The target is an ArsR family transcriptional regulator from Actinomycetes.

Target sequence: MSASAGLSPAATRDTQDLAKVLRVIADPVRLQLIALLADAPDQEACVCDLVEGTGLTQPTISHHLKKIHEVGLLDRERRGVWVYYRLRDGAMDAVAQQFSALGRPGA

Starting nanobody, numbered sequentially along its chain: QVQLQESGGGLVQAGGSLRLSCAASGNVNPRITFGWYRQAPGKEREFVAGIRPGGTGYADSVKGRFTISRDNAKNTVYLQMNSLKPEDTAVYYCAAWGGRLGGQYWGQGTQVTVSS

Predicted structure:
Amino acid sequence: MSASAGLSPAATRDTQDLAKVLRVIADPVRLQLIALLADAPDQEACVCDLVEGTGLTQPTISHHLKKIHEVGLLDRERRGVWVYYRLRDGAMDAVAQQFSALGRPGA
Amino acid sequence: QVQLQESGGGLVQAGGSLRLSCAASGNVNPRITFGWYRQAPGKEREFVAGIRPGGTGYADSVKGRFTISRDNAKNTVYLQMNSLKPEDTAVYYCAAWGGRLGGQYWGQGTQVTVSS
Repeated sequence: MSASAGLSPAATRDTQDLAKVLRVIADPVRLQLIALLADAPDQEACVCDLVEGTGLTQPTISHHLKKIHEVGLLDRERRGVWVYYRLRDGAMDAVAQQFSALGRPGA
Repeated sequence: QVQLQESGGGLVQAGGSLRLSCAASGNVNPRITFGWYRQAPGKEREFVAGIRPGGTGYADSVKGRFTISRDNAKNTVYLQMNSLKPEDTAVYYCAAWGGRLGGQYWGQGTQVTVSS
């Protein structure tokens, strides 16, 4: 957050982008999926494994993964007939850094 | 990056069997997804079979006749083809997805010809 009287367009866009990410991950299922991906080998899993691991339906899992992917936290790849999602390296750390920066004086 | 080399193709009578091999080298690990594709003359390349750590998948046209397997110690994927039909005639390609490093890799193909 800028300390100036007139906030710059860049500072405004940064908070809008962060808010979008935070709104997406403020969901217990989505946090569970992120945690499952983080604990998986190479931080990736196919949709089918996540269905089995959560007991939720495939449309439900796919919906949540799409939302998390849309805000830049996951990579998506089709491998043959399977769709894989991977937690991007450093993605959660980047969100944490942006969040922490809000509580500090302007740069 | 991954290099793939197919072998085991040839001429076989209808009803016969063949076993294709795909030797993988380079940056290979046990979690890589592999697949077999085929392309008949004048047709688009089509999926045949795939294998990943959690299981296998098959095109409907080959279910019950073809079996995909892998030997992680040899970094080799196999396609056992039984009850072959003339419509199985095609160039068979091995494919791999490099996982974390990304990329899709293809072999040069091996010809399978099934005579009536």

All structures and binding effects described here are computed predictions, not measurements.

Q: How would you characterise the effect of G57A on binding to the target?

A: Favourable: predicted binding improves. In the binder's CDR2, Gly57 only grazes target Trp82, whereas alanine rests against it. The added methyl group plausibly fills a small gap beside the aromatic ring. Binder Arg100 also gains contact with target Arg86. This design becomes the template, the best so far, on which the next step builds.

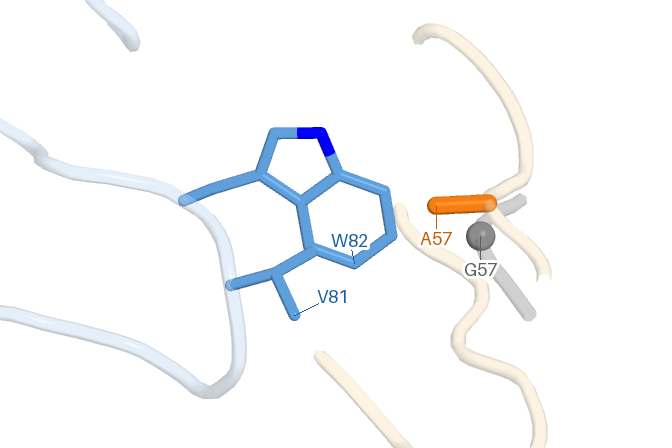
G57A beside target Val81 and Trp82, with the old side chain in gray, the new one in orange and target residues in blue. Here and below, any dashes link polar atoms that lie close in one sampled model; the text follows the consensus of the predictions, so the two can differ.

Q: Would you expect P30D+A57G to help this binder engage the target?

A: No, predicted engagement seems unaffected. Position 30 in CDR1 makes no lasting contact as proline or aspartate. Restoring Gly57 loosens the contact with target Trp82, and binder Arg100 leaves target Arg86. Meanwhile, binder Phe47 and Trp97 pick up target Gly80 and Glu77, respectively, which may compensate. The template keeps Pro30 and Ala57.

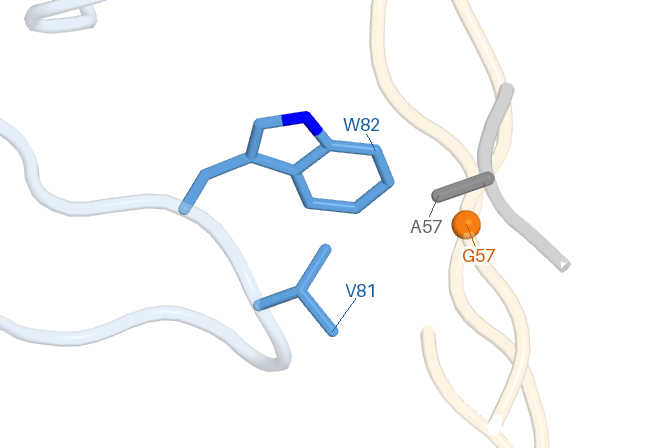
A57G with target Val81 and Trp82.

Q: Is the L101G version a better binder than the template?

A: No, they are predicted to be on par. Neither leucine nor glycine at this CDR3 position holds a stable contact with the target, so removing the side chain probably costs little here. Leu101 stays.

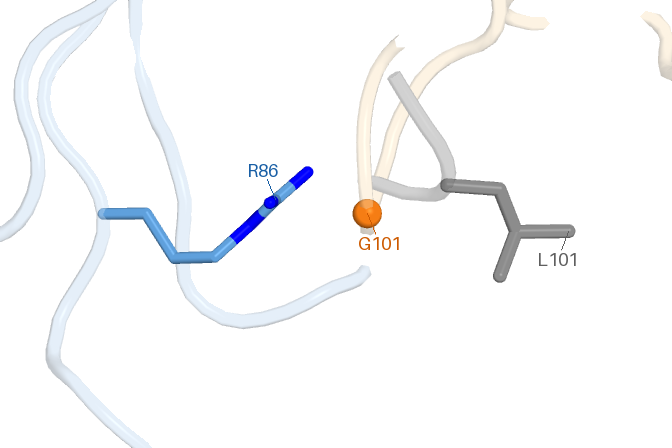
L101G with target Arg86.

Q: Is R52Y+G99L likely to strengthen binding?

A: No, it is predicted to weaken it greatly. In the template, CDR2 Arg52 lies against target Cys46, Trp82 and Tyr84 and forms a salt bridge with Asp49, while CDR3 Gly99 skims target Glu77 and Arg79. The variant cannot be placed reliably on the target, so its contacts are unknown. Either a rigid ring at 52 or added bulk at 99 could disturb the fit. Neither mutation is kept.

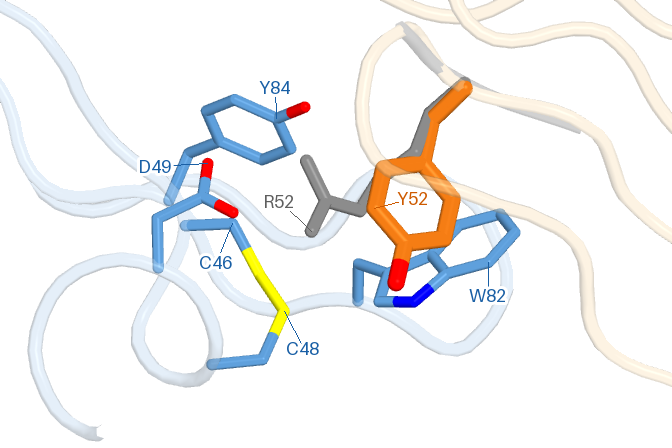
R52Y, laid onto the template's pose, with target Cys46, Cys48, Asp49, Trp82 and Tyr84.

Q: What effect does I51V+R52L have on binding?

A: A very unfavourable one: predicted binding suffers badly. In CDR2, Ile51 only brushes target Trp82, while Arg52 has broad contacts, including the salt bridge to target Asp49. No dependable bound arrangement emerges for the variant. Leucine may be a poor match for this partly polar patch, but its effect cannot be separated from that of Val51. The template is unchanged.

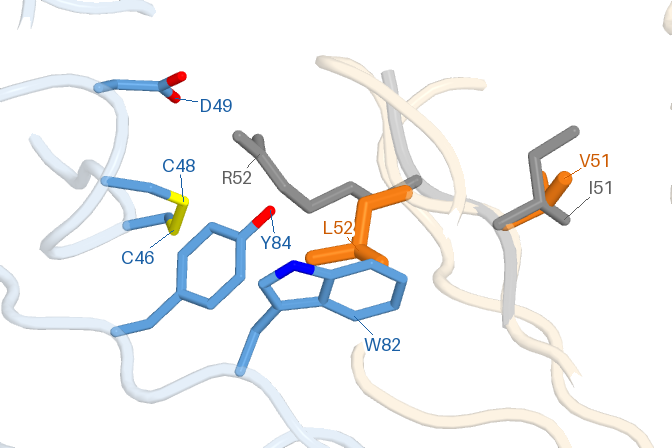
I51V+R52L, laid onto the template's pose, with target Cys46, Cys48, Asp49, Trp82 and Tyr84.

Q: Would you expect G99P to help the binder engage the target?

A: Yes, it is predicted to help. Where CDR3 Gly99 skims target Glu77 and Arg79, proline settles against target Asp42 and Glu44. Binder Arg31 also gains a hydrogen bond to the backbone of target Pro41. Proline restricts backbone motion, so it may hold the loop in a useful shape as well as adding contact. Pro99 joins the template.

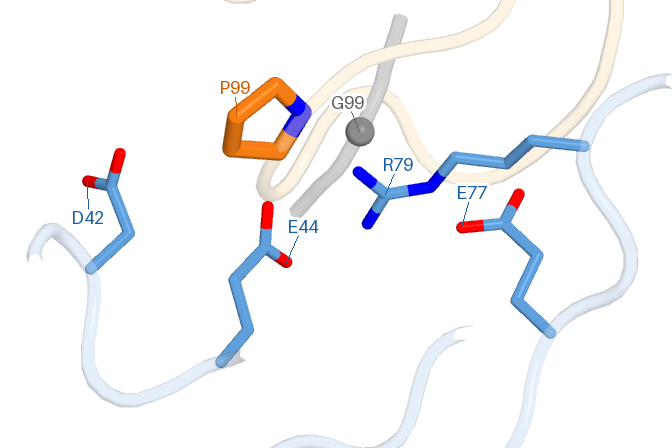
G99P with target Asp42, Glu44, Glu77 and Arg79.

Q: Does G55N+G98P make a better binder than the template?

A: Yes, it is predicted to be the better binder. In CDR2, Asn55 leans on target Trp82, which glycine hardly reaches. In CDR3, Gly98 grazes target Glu77 and Arg79, and Pro98 grazes only Arg79. Further along the loop, Arg100 gains contact with target Asp42 and a backbone hydrogen bond to Glu44, and binder Leu101 meets target Asp75. This suggests that CDR3 is repositioned, though neither mutation can be credited alone. Both are carried forward.

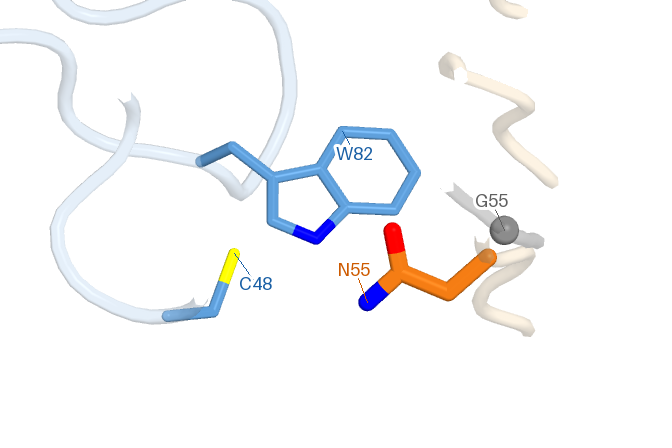
G55N with target Cys48 and Trp82.

Q: Is T33V+Q104E likely to strengthen binding?

A: Yes, stronger binding is predicted. CDR1 Thr33 sits against target Arg79 and Trp82, and valine keeps these contacts while adding Tyr84. Binder Arg52 also reaches target Cys48. Exchanging a hydroxyl for a methyl group plausibly suits these aromatic surroundings. Position 104 in CDR3 has no persistent contact before or after, but an indirect contribution from its new charge remains possible. Both mutations enter the template.

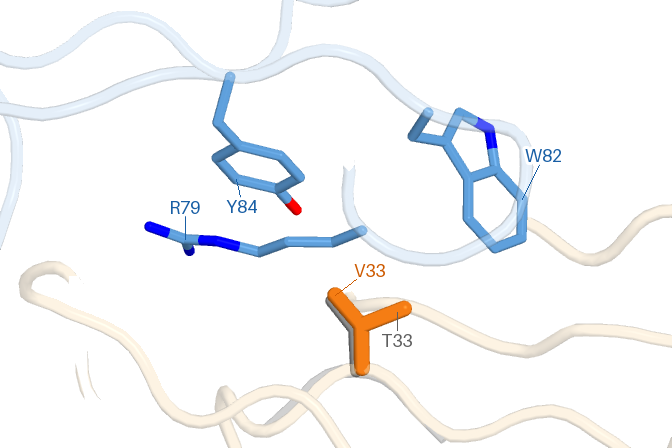
T33V with target Arg79, Trp82 and Tyr84.

Q: How would you characterise the effect of R31Y+P99L on binding?

A: Strongly unfavourable: modelled binding falls sharply. CDR1 Arg31 contacts target Pro41 and forms a salt bridge with Asp42, whereas tyrosine keeps only the Pro41 contact. Binder Pro99 by now only skims target Asp42, Glu44 and Arg79. Leucine there presses on Glu44 and makes a backbone hydrogen bond to Arg79, but binder Arg100 loses its bond to target Glu44, and binder Leu101 leaves target Asp75. The missing charge pair, a shifted CDR3 or both may be responsible. Neither mutation is kept.

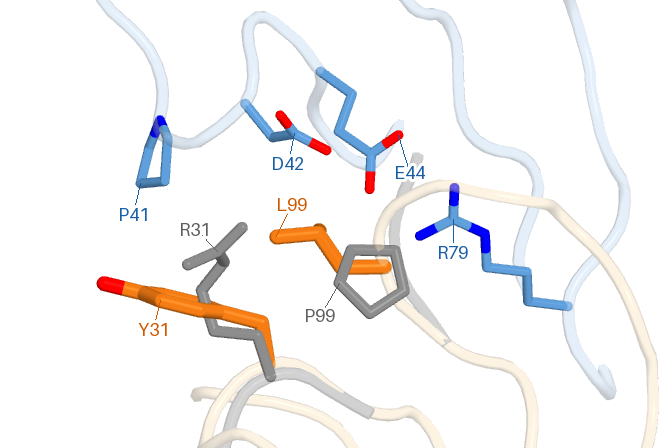
R31Y+P99L with target Pro41, Asp42, Glu44 and Arg79.

Q: Would you expect W97K to help the binder engage the target?

A: No, it is predicted to hinder engagement severely. CDR3 Trp97 covers target Arg79 and Gly80. Lysine still touches Arg79 and hydrogen bonds to the backbone of target Arg78, but loses Gly80. A new salt bridge from binder Arg100 to target Asp89 does not make up the difference. A broad aromatic ring probably suits this surface better than a flexible chain that brings positive charge near an arginine. Trp97 stays.

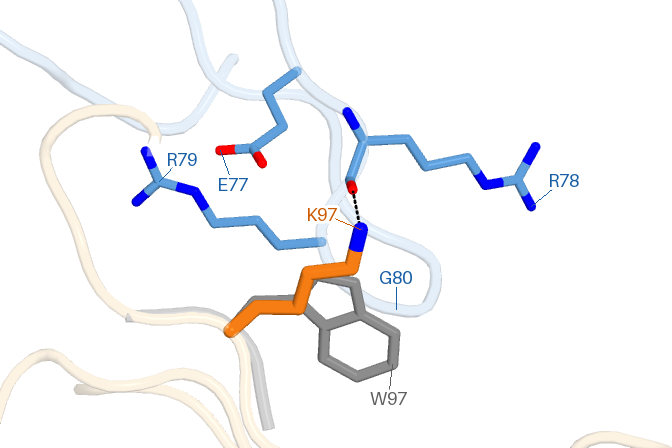
W97K with target Glu77, Arg78, Arg79 and Gly80.

Q: Is the R31I+R52G version a better binder than the template?

A: No, it is predicted to be a far poorer binder. Ile31 in CDR1 touches target Asp42 but loses the salt bridge and the Pro41 contact. In CDR2, Gly52 retains just a faint touch on target Trp82, giving up Cys46, Cys48, the Asp49 salt bridge and a hydrogen bond to Tyr84. With both sites stripped together, each one's share of the loss is unclear. The template stands.

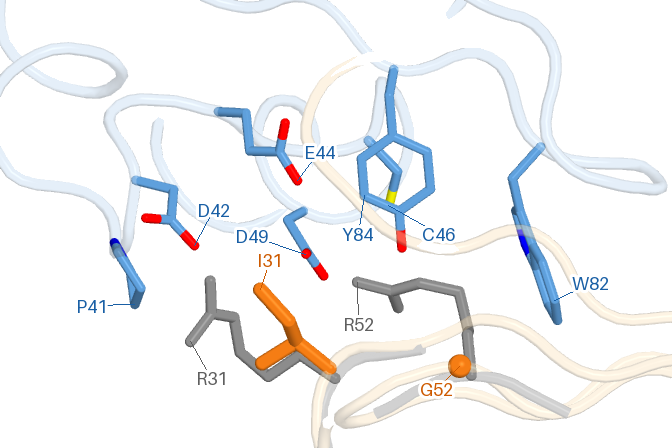
R31I+R52G with target Pro41, Asp42, Glu44, Cys46, Asp49, Trp82 and Tyr84.

Q: Is V28T+N55G likely to strengthen binding?

A: No, the prediction is neutral. CDR1 position 28 has no lasting contact in either form, and CDR2 Asn55 now only brushes target Trp82, as glycine does. Binder Arg52 loses its hydrogen bond to target Tyr84 without evident cost. This suggests that neither that bond nor the Asn55 side chain is essential. The template keeps Val28 and Asn55.

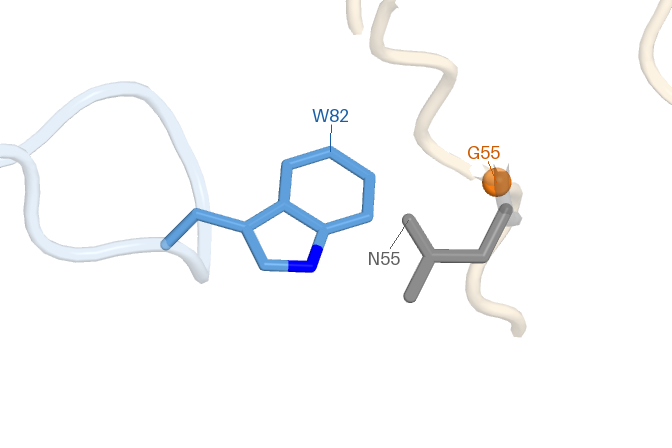
N55G with target Trp82.

Q: What effect does I51L have on binding?

A: A neutral one: predicted binding is essentially unaltered. Isoleucine and leucine at this CDR2 position both make only glancing contact with target Trp82, so the exchange probably matters little to the interface. Binder Arg100 gains a salt bridge to target Asp89 with no apparent benefit. Ile51 stays.

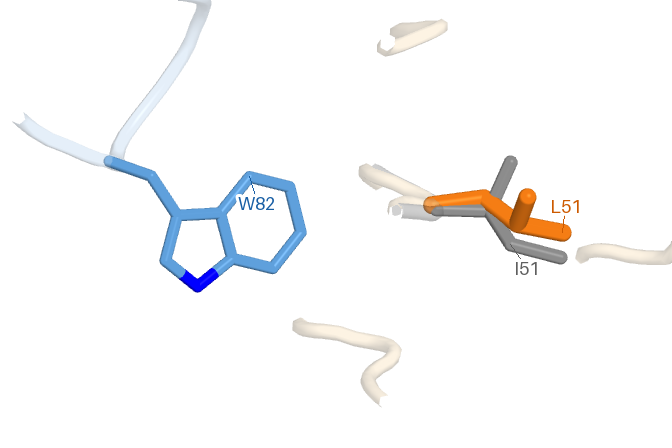
I51L with target Trp82.

Q: Would you expect P98E to help the binder engage the target?

A: No, it is expected to hinder engagement. Proline and glutamate at this CDR3 position both scarcely reach target Glu77 and Arg79, so the contacts do not explain the loss. Proline may be supporting the loop's shape, or a negative charge may be unwelcome near Glu77. Pro98 is retained.

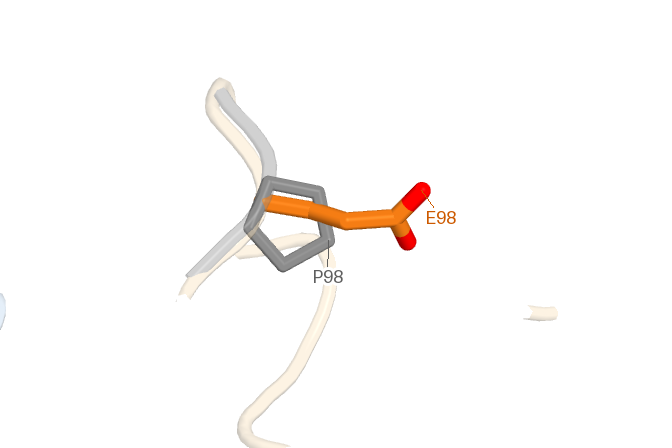
P98E, with no target residue close enough to be drawn.

Q: Does R100D make a better binder than the template?

A: No, the two are on par in the predictions. Like arginine, CDR3 Asp100 contacts target Asp42 and hydrogen bonds to Glu44 through its backbone. The reversed charge sits close to the like charge of Asp42 but forms a salt bridge with target Arg86, which binder Leu101 now also touches. Repulsion and attraction may roughly cancel. The template keeps Arg100.

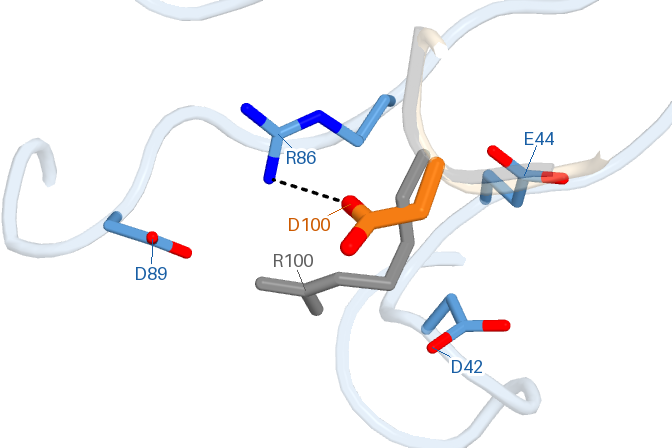
R100D with target Asp42, Glu44, Arg86 and Asp89.

Q: Is R52N likely to strengthen binding?

A: No, it is predicted to be neutral. In CDR2, asparagine keeps the contact with target Trp82 and the hydrogen bond to Tyr84, but gives up Cys46, Cys48 and the Asp49 salt bridge. Binder Arg100 gains contact with target Arg86 and a salt bridge to Asp89, which may compensate. Arginine is thus replaceable at 52 in this template, and a smaller polar residue may be enough. With no gain, Arg52 stays.

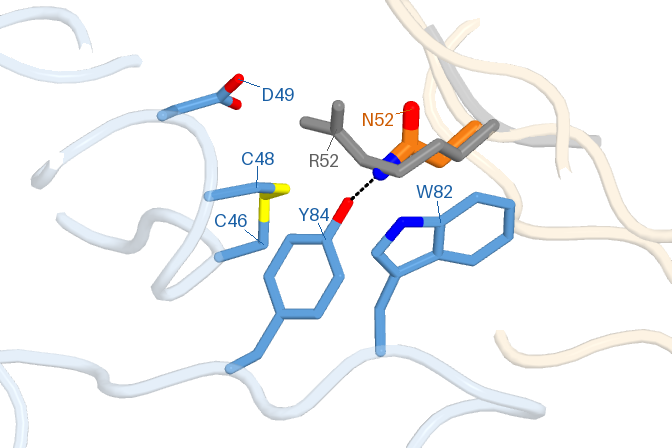
R52N with target Cys46, Cys48, Asp49, Trp82 and Tyr84.

Q: How would you characterise the effect of A57L+R100H on binding?

A: Unfavourable: computed binding suffers. CDR2 Leu57 adds target Val81 to the Trp82 contact that alanine makes. CDR3 His100 keeps the backbone bond to target Glu44 but trades Asp42 for Arg86, while binder Leu101 leaves target Asp75 and gains a backbone hydrogen bond to Glu77. The contacts offer no clear cause, though crowding at 57 or a rearranged CDR3 is possible. Neither mutation is kept.

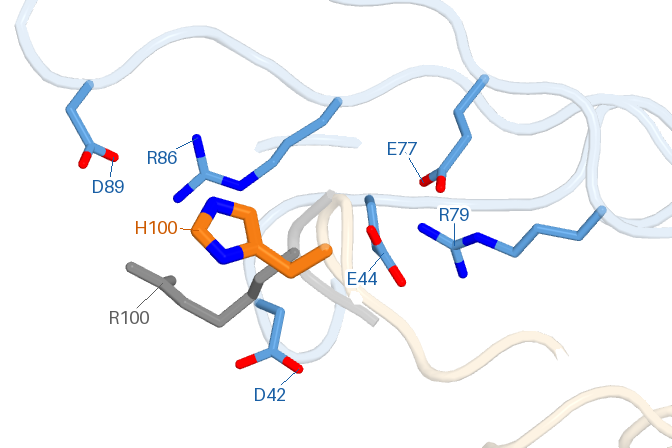
R100H with target Asp42, Glu44, Glu77, Arg79, Arg86 and Asp89.

Q: Would you expect I51E to help the binder engage the target?

A: No, modelled engagement seems unaffected. Glutamate, like isoleucine, only grazes target Trp82 from this CDR2 position. Tolerance of both leucine and a charged residue suggests that the side chain contributes little to the interface. The template keeps Ile51.

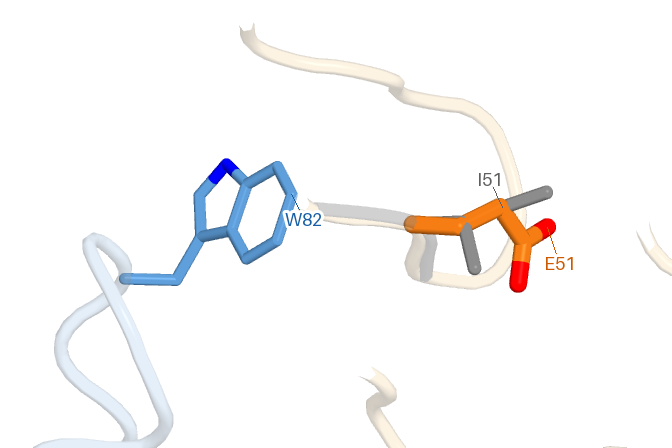
I51E with target Trp82.

The best design overall carries T33V+G55N+G57A+G98P+G99P+Q104E. It is predicted to bind far better than the starting nanobody, and its interface is modelled with confidence.

Final sequence: QVQLQESGGGLVQAGGSLRLSCAASGNVNPRIVFGWYRQAPGKEREFVAGIRPGNTAYADSVKGRFTISRDNAKNTVYLQMNSLKPEDTAVYYCAAWPPRLGGEYWGQGTQVTVSS

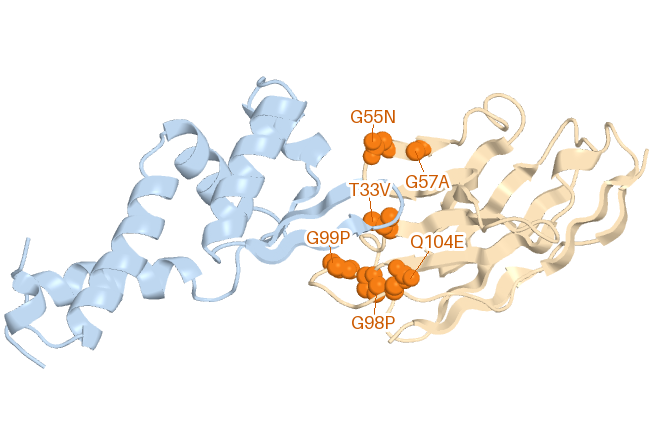
The whole final complex, with the target in pale blue, the binder in pale orange and side chains that differ from the start as orange spheres.

The predictions favour a binder that fits closely around the target's stretch from Arg79 to Tyr84. Aromatic Trp97 covers target Arg79 and Gly80, and framework Phe47, which no step varies, rests on target Val81. Small nonpolar side chains appear to suit target Trp82: Ala57 helps on its own, and Val33 arrives as part of a favourable pair.

Around that core, the predictions favour keeping binder Arg31 opposite target Asp42, although it is only ever replaced alongside another mutation, and a polar residue, arginine or asparagine, at 52. In CDR3 they favour prolines at 98 and 99, probably for loop shape, with the backbone of residue 100 bonding to target Glu44 and binder Leu101 lying against target Asp75 and Glu77. Position 100 accepts either charge, and position 51 tolerates leucine or glutamate.

The clearest things to avoid are lysine at 97 and glutamate at 98, each predicted to weaken binding by itself. Tyrosine or isoleucine at 31, tyrosine, leucine or glycine at 52, leucine at 57 or 99, and histidine at 100 also warrant caution, though the predictions against them come only from paired mutations.